Client: My target is a four helix bundle protein from Bacteroidota. Its site is mostly helical surface, with greasy side chains scattered among charged and polar ones. How does a binder cover the greasy ones without leaving the polar ones short of partners?

Target sequence: MFDFEKLDVYKKAKTFNSRIRDLLKTTKLDTSTNDQLRRAAFSIVLNLAEGSGRFTKPDRRNFYIISRSSIFECIAILDVLKDESLIEEKEFSEFYNQADELSRMLFTMIKNLQQ

Starting binder, an 86-residue minibinder: MKLSKKQIAKKIVDLAIMFALQILKRVLPKLNGALVEAARERARGSGSSDGPAIEEYIQEILEELQGFFFYILFRLRRRLRKRLDQ

Modelled complex:
Amino acid sequence: MFDFEKLDVYKKAKTFNSRIRDLLKTTKLDTSTNDQLRRAAFSIVLNLAEGSGRFTKPDRRNFYIISRSSIFECIAILDVLKDESLIEEKEFSEFYNQADELSRMLFTMIKNLQQ
Amino acid sequence: MKLSKKQIAKKIVDLAIMFALQILKRVLPKLNGALVEAARERARGSGSSDGPAIEEYIQEILEELQGFFFYILFRLRRRLRKRLDQ
Repeated sequence: MFDFEKLDVYKKAKTFNSRIRDLLKTTKLDTSTNDQLRRAAFSIVLNLAEGSGRFTKPDRRNFYIISRSSIFECIAILDVLKDESLIEEKEFSEFYNQADELSRMLFTMIKNLQQ
Repeated sequence: MKLSKKQIAKKIVDLAIMFALQILKRVLPKLNGALVEAARERARGSGSSDGPAIEEYIQEILEELQGFFFYILFRLRRRLRKRLDQ
């Protein structure tokens, strides 16, 4: 995988995190839910960046795995919020499409680090 | 510290669910990866051409399970916290 592809996924991860932050500013949520979603979204970016700085394939792969798992956590939280009518289905679908793209990019990166 | 019994119970629920979520987030994907790798290795050892298809199927199931557990754990947290407010 070429370095510019890593930069693209990093930019998309930052955009996703920014949109989650915007949601949290405009949606009334309890403090615990707000904190959990905020931390999960930021974890995507943080683990991606930290993984990119690792020298060994197993270390790098592990950080990308955690980054990808954080995407799943974000979507699960948003899905519950949708089911509770705290966010609209259209809004959830937009996050889902972004998350799906990110998840697929990370899957490929993780697969390429397996030997 | 002047935390009510309800506030303490809410913190315990949050800590328990957060711990489970960390295990699900950090440990489960490693186990899933190991299972997929074992399936790939078995397919190569047998000479089977079905390895890639089986690998994809196992990966899909394991990822669906991980997403489902995130959903259930978070939903459980919210239900328990709502019950404690009553």

Consultant: We can examine that one swap at a time, comparing each mutant of the binder with the reference, meaning the best design so far. Every structure and every effect on binding here comes from computation, not experiment.

Client: Would serine in place of Gln59 be predicted to leave the binder binding any differently from the starting design?

Consultant: No, essentially no differently. Gln59, on the binder's second helix, rests against the target's Phe107, which the shorter serine only grazes. That contact seems to contribute little, and the starting design remains the reference.

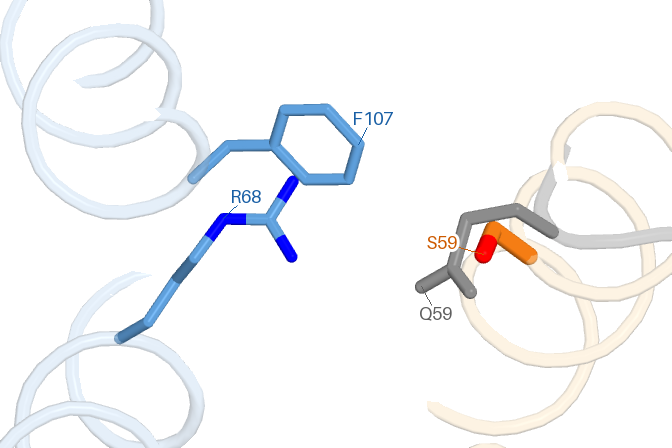
Serine in place of Gln59 near the target's Arg68 and Phe107, with the old side chain gray, the new one orange and target residues blue. Only one of the repeated predictions is pictured each time, with dashes for its possible hydrogen bonds; the text counts only contacts that most of the models share.

Client: Might the mutant with leucine in place of Lys25 be expected to bind more poorly?

Consultant: Yes, poorer binding is expected. Lys25, on the first helix, forms a salt bridge with the target's Glu73 and hydrogen bonds with its Ser43 and Ser70, while lying along its Ile66 and Ser69. The mutant cannot be placed reliably on the target, so its contacts are unknown. Leucine has neither a charge nor a side-chain hydrogen bond donor, which plausibly explains the loss. Lysine stays.

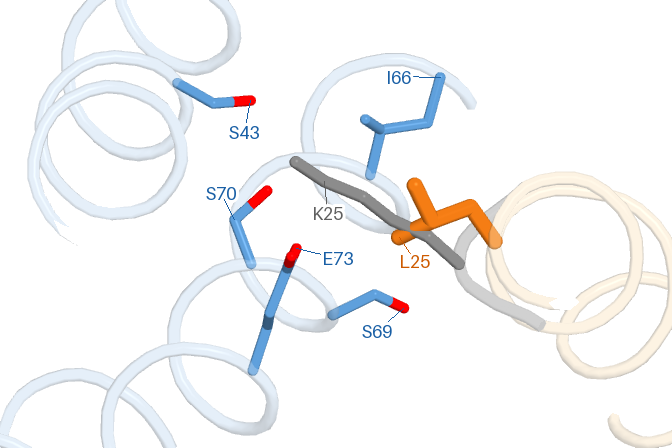
Leucine in place of Lys25, with the target's Ser43, Ile66, Ser69, Ser70 and Glu73.

Client: Does threonine in place of Leu21 make the modelled binder stickier?

Consultant: Yes, far stickier in the prediction. Leu21, on the first helix, hardly reaches the target's Gln36 and Glu73, whereas threonine settles against Glu73. A smaller, more polar residue may suit that charged neighbor better. However, the binder's Lys25 loses some hydrogen bonding, so the contacts only partly explain so large a gain. This mutant becomes the reference.

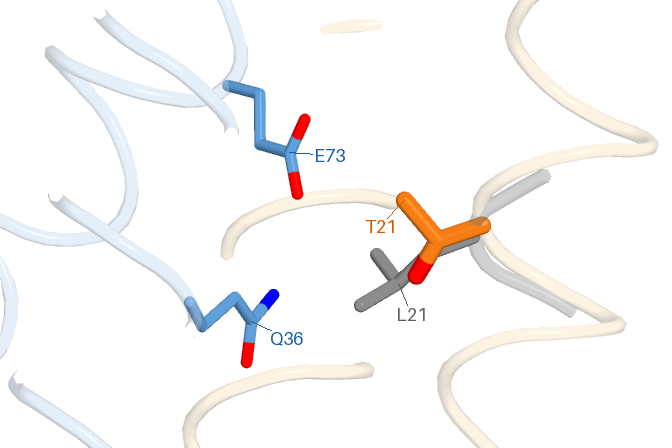
Threonine in place of Leu21, with the target's Gln36 and Glu73.

Client: Is tyrosine in place of Asn32 a predicted upgrade or downgrade?

Consultant: Neither; a sideways move. The binder's Asn32, on the first helix, has no lasting partner on the target. Tyrosine lays its ring against the target's Ile65 and Ile110, but the added contact brings no clear benefit, so we keep asparagine.

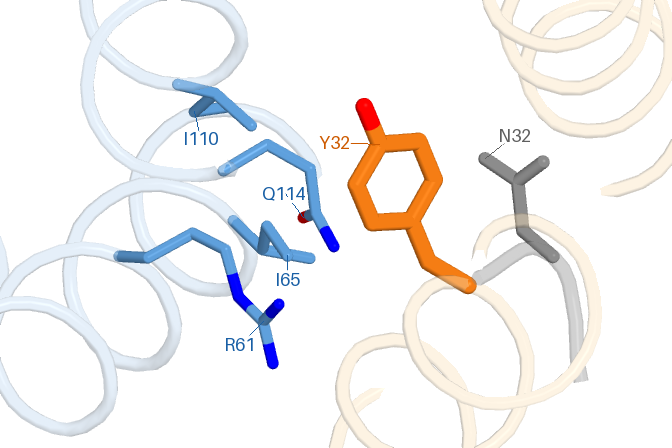
Tyrosine in place of Asn32, with the target's Arg61, Ile65, Ile110 and Gln114.

Client: Up, down or flat: how does lysine in place of Arg77 affect computed binding?

Consultant: Up. Arg77, on the second helix, hydrogen bonds to the target's Ser32 and Gln36 and also presses against Ser32. Lysine keeps those bonds and the positive charge, without the packing. Its slimmer tip may fit more easily, though the contacts do not establish why it does better. Lys77 joins Thr21 in the reference.

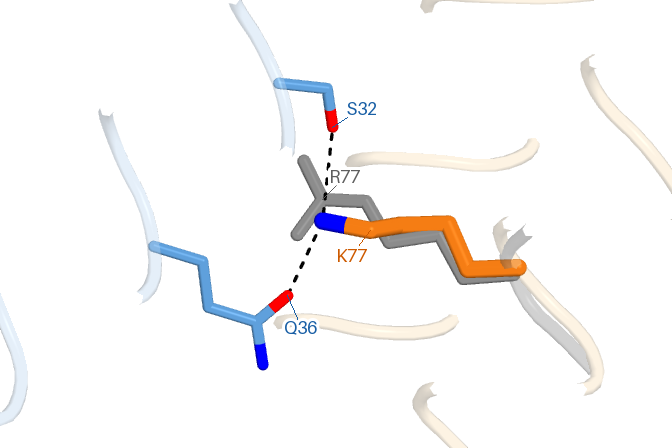
Lysine in place of Arg77, with the target's Ser32 and Gln36.

Client: With valine in place of Arg78, should I expect a stronger binder than the reference, or a weaker one?

Consultant: A weaker one is predicted. Arg78, on the second helix, forms salt bridges with the target's Asp30 and Glu84 and a hydrogen bond with its Thr33. Valine loses these and only brushes Glu84, probably because it is too short to span the gap. The binder's Arg75 picks up salt bridges with the target's Asp83 and Glu84, apparently without making up the difference. Arginine stays.

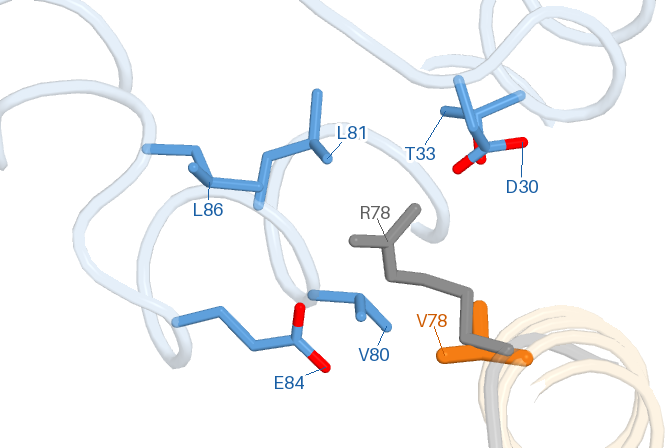
Valine in place of Arg78, with target residues including Asp30, Thr33 and Glu84.

Client: Would histidine in place of Lys77 change the predicted binding?

Consultant: Yes, it should bind more weakly. Histidine keeps the hydrogen bond to the target's Gln36 but loses the one to its Ser32. Arginine and lysine, both long and positive, reach both partners, so I infer that the shorter, mostly neutral ring is a poorer match. We keep lysine.

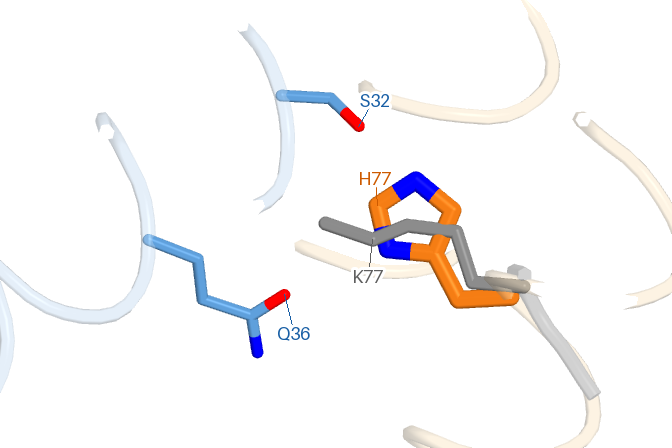
Histidine in place of Lys77, with the target's Ser32 and Gln36.

Client: Might valine in place of Glu55 be expected to make binding poorer?

Consultant: No; it should bind better. Neither side chain makes steady contact with the target from this spot on the second helix. Elsewhere, the binder's Gln66 gains packing against the target's Phe72, and the binder's Glu56 loses a salt bridge with the target's Lys111. Those changes also appear in a weaker mutant, the valine at position 78, so they do not explain the gain. Val55 goes into the reference.

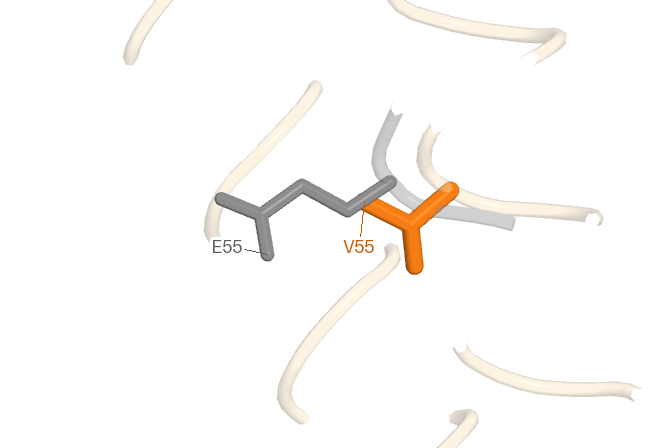
Valine in place of Glu55, with no target residue close enough to be drawn.

Client: Is tyrosine in place of Arg78 predicted to make the binder stickier?

Consultant: No, about equally sticky. Tyrosine gives up arginine's salt bridges and hydrogen bond, but lies against the target's Glu84 and Leu86. Taken with valine, this suggests that the position needs a side chain large enough to reach the target, and that packing can stand in for charge pairing. The reference keeps arginine.

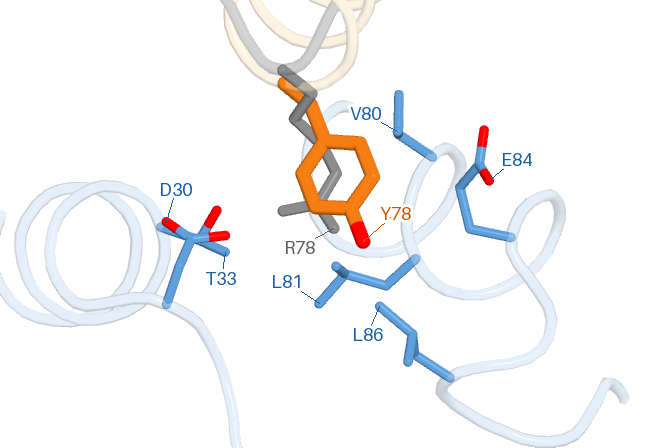
Tyrosine in place of Arg78, with target residues including Asp30, Thr33, Glu84 and Leu86.

Client: For modelled binding, is arginine in place of Phe74 an upgrade or a downgrade?

Consultant: A large downgrade. Phe74, on the second helix, nestles among the target's Thr33, Gln36, Ile77 and Val80. Arginine retains much of that contact and even hydrogen bonds to Thr33 and Gln36, while the binder's Arg78 loses its own bond to Thr33. The likely problem is replacing a greasy ring with a charged group, which is costly to pull out of water next to isoleucine and valine. Phenylalanine stays.

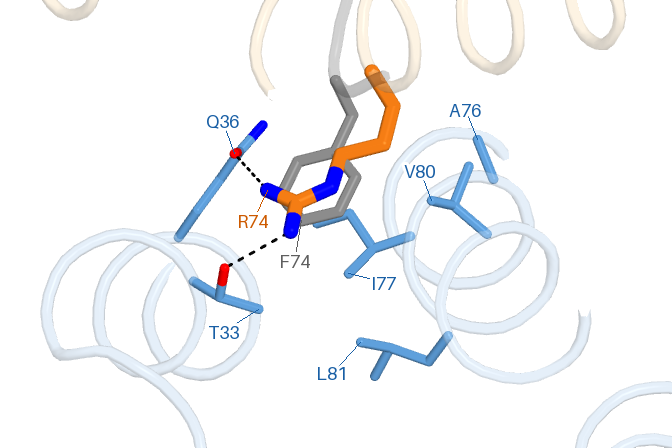
Arginine in place of Phe74, with target residues including Thr33, Gln36, Ile77 and Val80.

Client: Does predicted binding go up, go down or stay flat with valine in place of Pro29?

Consultant: Up. Pro29, in the first helix, touches the target's Ile65, and valine extends that contact to its Asn62 and Ile66. The binder's Leu28 and Asn32 also come to rest on Ile65, and Asn32 hydrogen bonds to the target's Gln114, although some packing is lost elsewhere. Valine restores the backbone hydrogen bond donor that proline lacks, so the helix may sit better against these isoleucines. This mutant is the new reference.

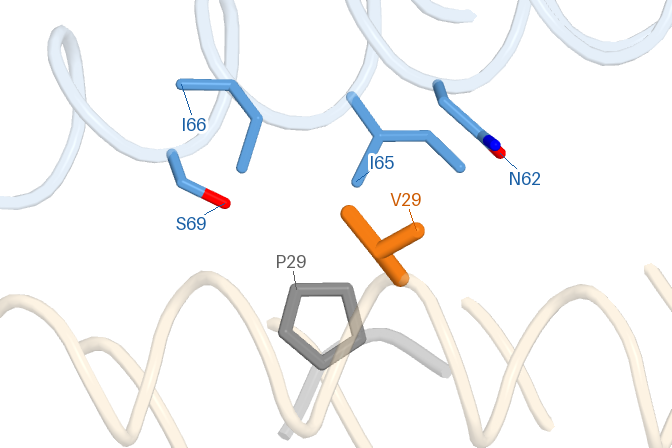
Valine in place of Pro29, with the target's Asn62, Ile65, Ile66 and Ser69.

Client: Which better describes the prediction for leucine in place of Ala20: a stronger binder or a weaker one?

Consultant: Neither; it should bind equivalently. Both residues stay clear of the target at this first-helix position, so the extra bulk seems to have nothing to cover. Alanine stays.

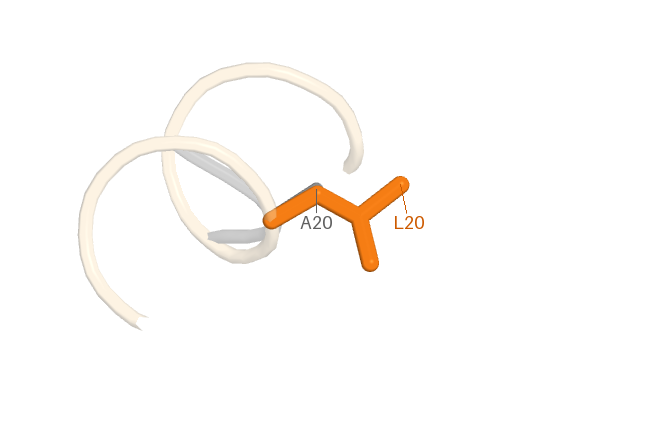
Leucine in place of Ala20, with no target residue close enough to be drawn.

Client: With Val29 now present, would tyrosine in place of Asn32 be expected to bind any differently?

Consultant: No, essentially no differently. The binder's Asn32 now touches the target's Ile65 and hydrogen bonds to its Gln114. Tyrosine does both and spreads onto the target's Arg61 and Ile110, while the binder's Gln59 loses its bond to Gln114. Again a broader footprint brings no clear gain, and asparagine remains.

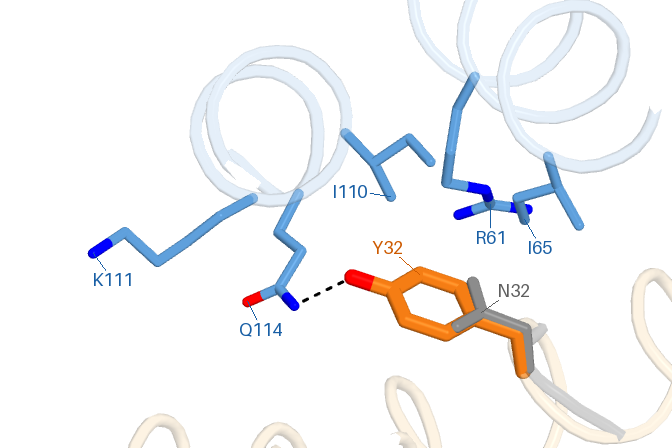
Tyrosine in place of Asn32, with target residues including Arg61, Ile65, Ile110 and Gln114.

Client: Might the mutant with glutamate in place of Lys77 be expected to bind more poorly?

Consultant: Yes, far poorer binding is expected. Like histidine, glutamate holds the target's Gln36 but lets go of its Ser32. The binder's Asp14 also loses Ser32, and its Thr21 comes off the target's Glu73. Reversing the charge near an acidic stretch of the target, which includes Asp30, may be why the loss is so large. Lysine stays.

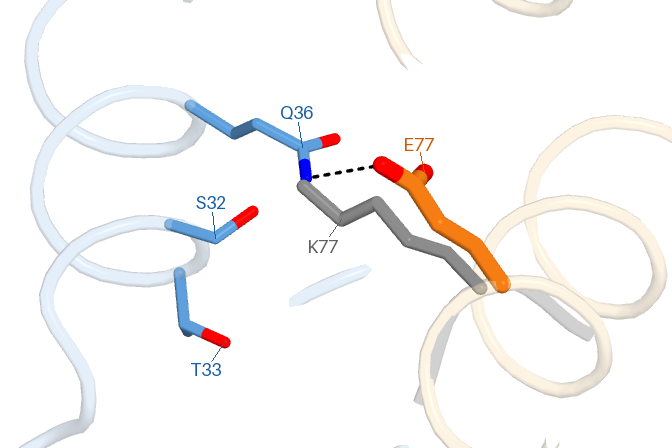
Glutamate in place of Lys77, with the target's Ser32, Thr33 and Gln36.

Client: Does glutamine in place of Arg26 make the binder stickier in the model?

Consultant: No, about equally sticky by prediction. In the current reference, Arg26 on the first helix only skims the target's Ile66, and glutamine does likewise. The charge seems to matter little here, and the reference is unchanged.

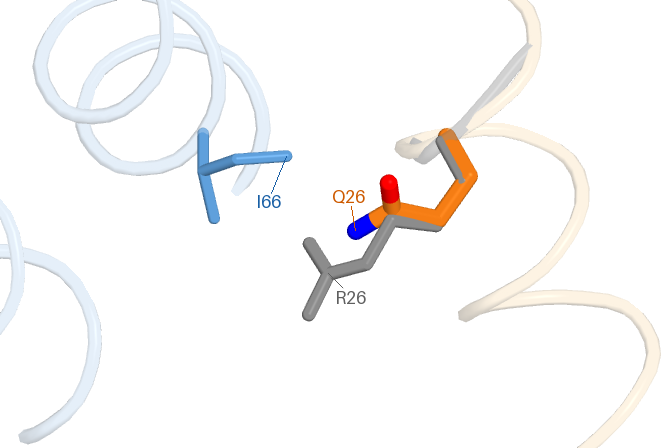
Glutamine in place of Arg26, with the target's Ile66.

Client: Is histidine in place of Tyr71 a computed upgrade or downgrade?

Consultant: Neither; a sideways move. Tyr71, on the second helix, lies on the target's Asp79 and Val80 and hydrogen bonds to its Asp83. Histidine lies on the target's Ala76 and Asp79 and bonds to Asp79, while the binder's Arg75 pairs with Asp83. Either ring can apparently combine packing with a bond to an acid. We keep tyrosine.

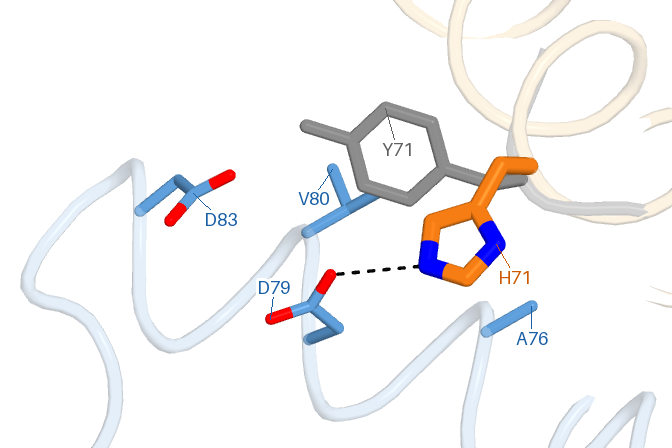
Histidine in place of Tyr71, with the target's Ala76, Asp79, Val80 and Asp83.

Client: Up, down or flat: what does lysine in place of Glu41 do to predicted binding?

Consultant: Flat. Neither residue engages the target from this part of the first helix, and no other contacts change. Even a charge reversal seems to go unnoticed here, so glutamate stays.

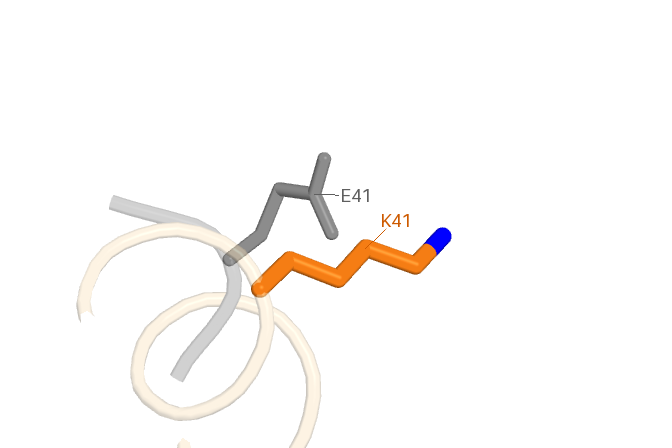
Lysine in place of Glu41, with no target residue close enough to be drawn.

Client: Is the mutant with methionine in place of Gln66 predicted to be a stronger binder than the reference, or a weaker one?

Consultant: Neither; it should bind equivalently. Gln66, on the second helix, hydrogen bonds to the target's Ser69. Methionine loses that bond and makes only glancing contact with the target's Phe72. The binder's Phe70 now rests on Ser69, which may compensate. Glutamine stays.

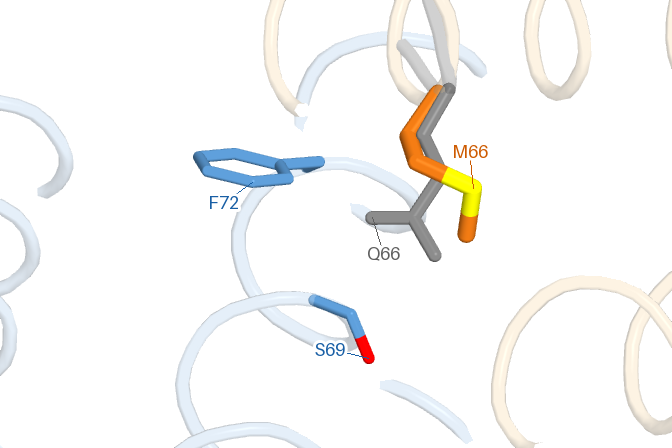
Methionine in place of Gln66, with the target's Ser69 and Phe72.

Client: Which design comes out best overall?

Consultant: The one carrying threonine in place of Leu21, valine in place of Pro29, valine in place of Glu55 and lysine in place of Arg77. It is predicted to bind far better than the starting design, and its interface is modelled with confidence.

Final sequence: MKLSKKQIAKKIVDLAIMFATQILKRVLVKLNGALVEAARERARGSGSSDGPAIVEYIQEILEELQGFFFYILFRLKRRLRKRLDQ

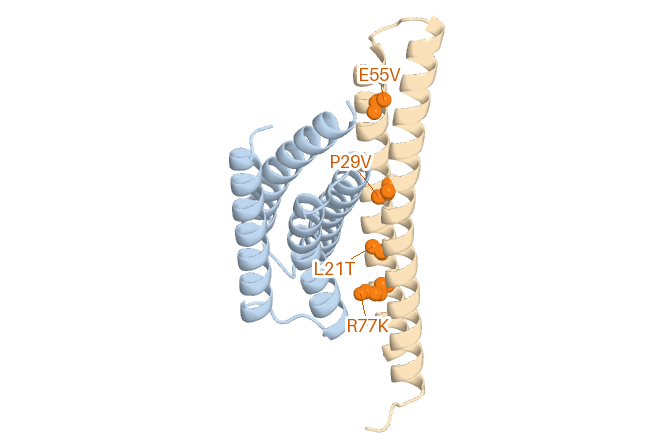
The whole final complex, with the target pale blue, the binder pale orange and the side chains that differ from the start as orange spheres.

Client: So what does this target want from a binder?

Consultant: On the binder's first helix, the predictions favor lysine at 25 to meet the target's Glu73 and nearby serines, a small polar threonine at 21 beside that same glutamate, and valine over proline at 29 against the target's Ile65 and Ile66.

On the second helix, they favor phenylalanine at 74 against the target's Ile77 and Val80, a long positive side chain at 77, preferably lysine, for the target's Ser32 and Gln36, and a large residue at 78, either arginine or tyrosine, to reach the target's Glu84. They also favor valine at 55, for reasons the contacts leave open.

Binder positions 20, 26, 32, 41, 59, 66 and 71 tolerate the swaps tried, and extra contact alone is no promise of improvement. The predictions argue against leucine at 25, a short side chain at 78, histidine at 77 and, most strongly, glutamate at 77 or arginine on the greasy patch covered by the binder's Phe74.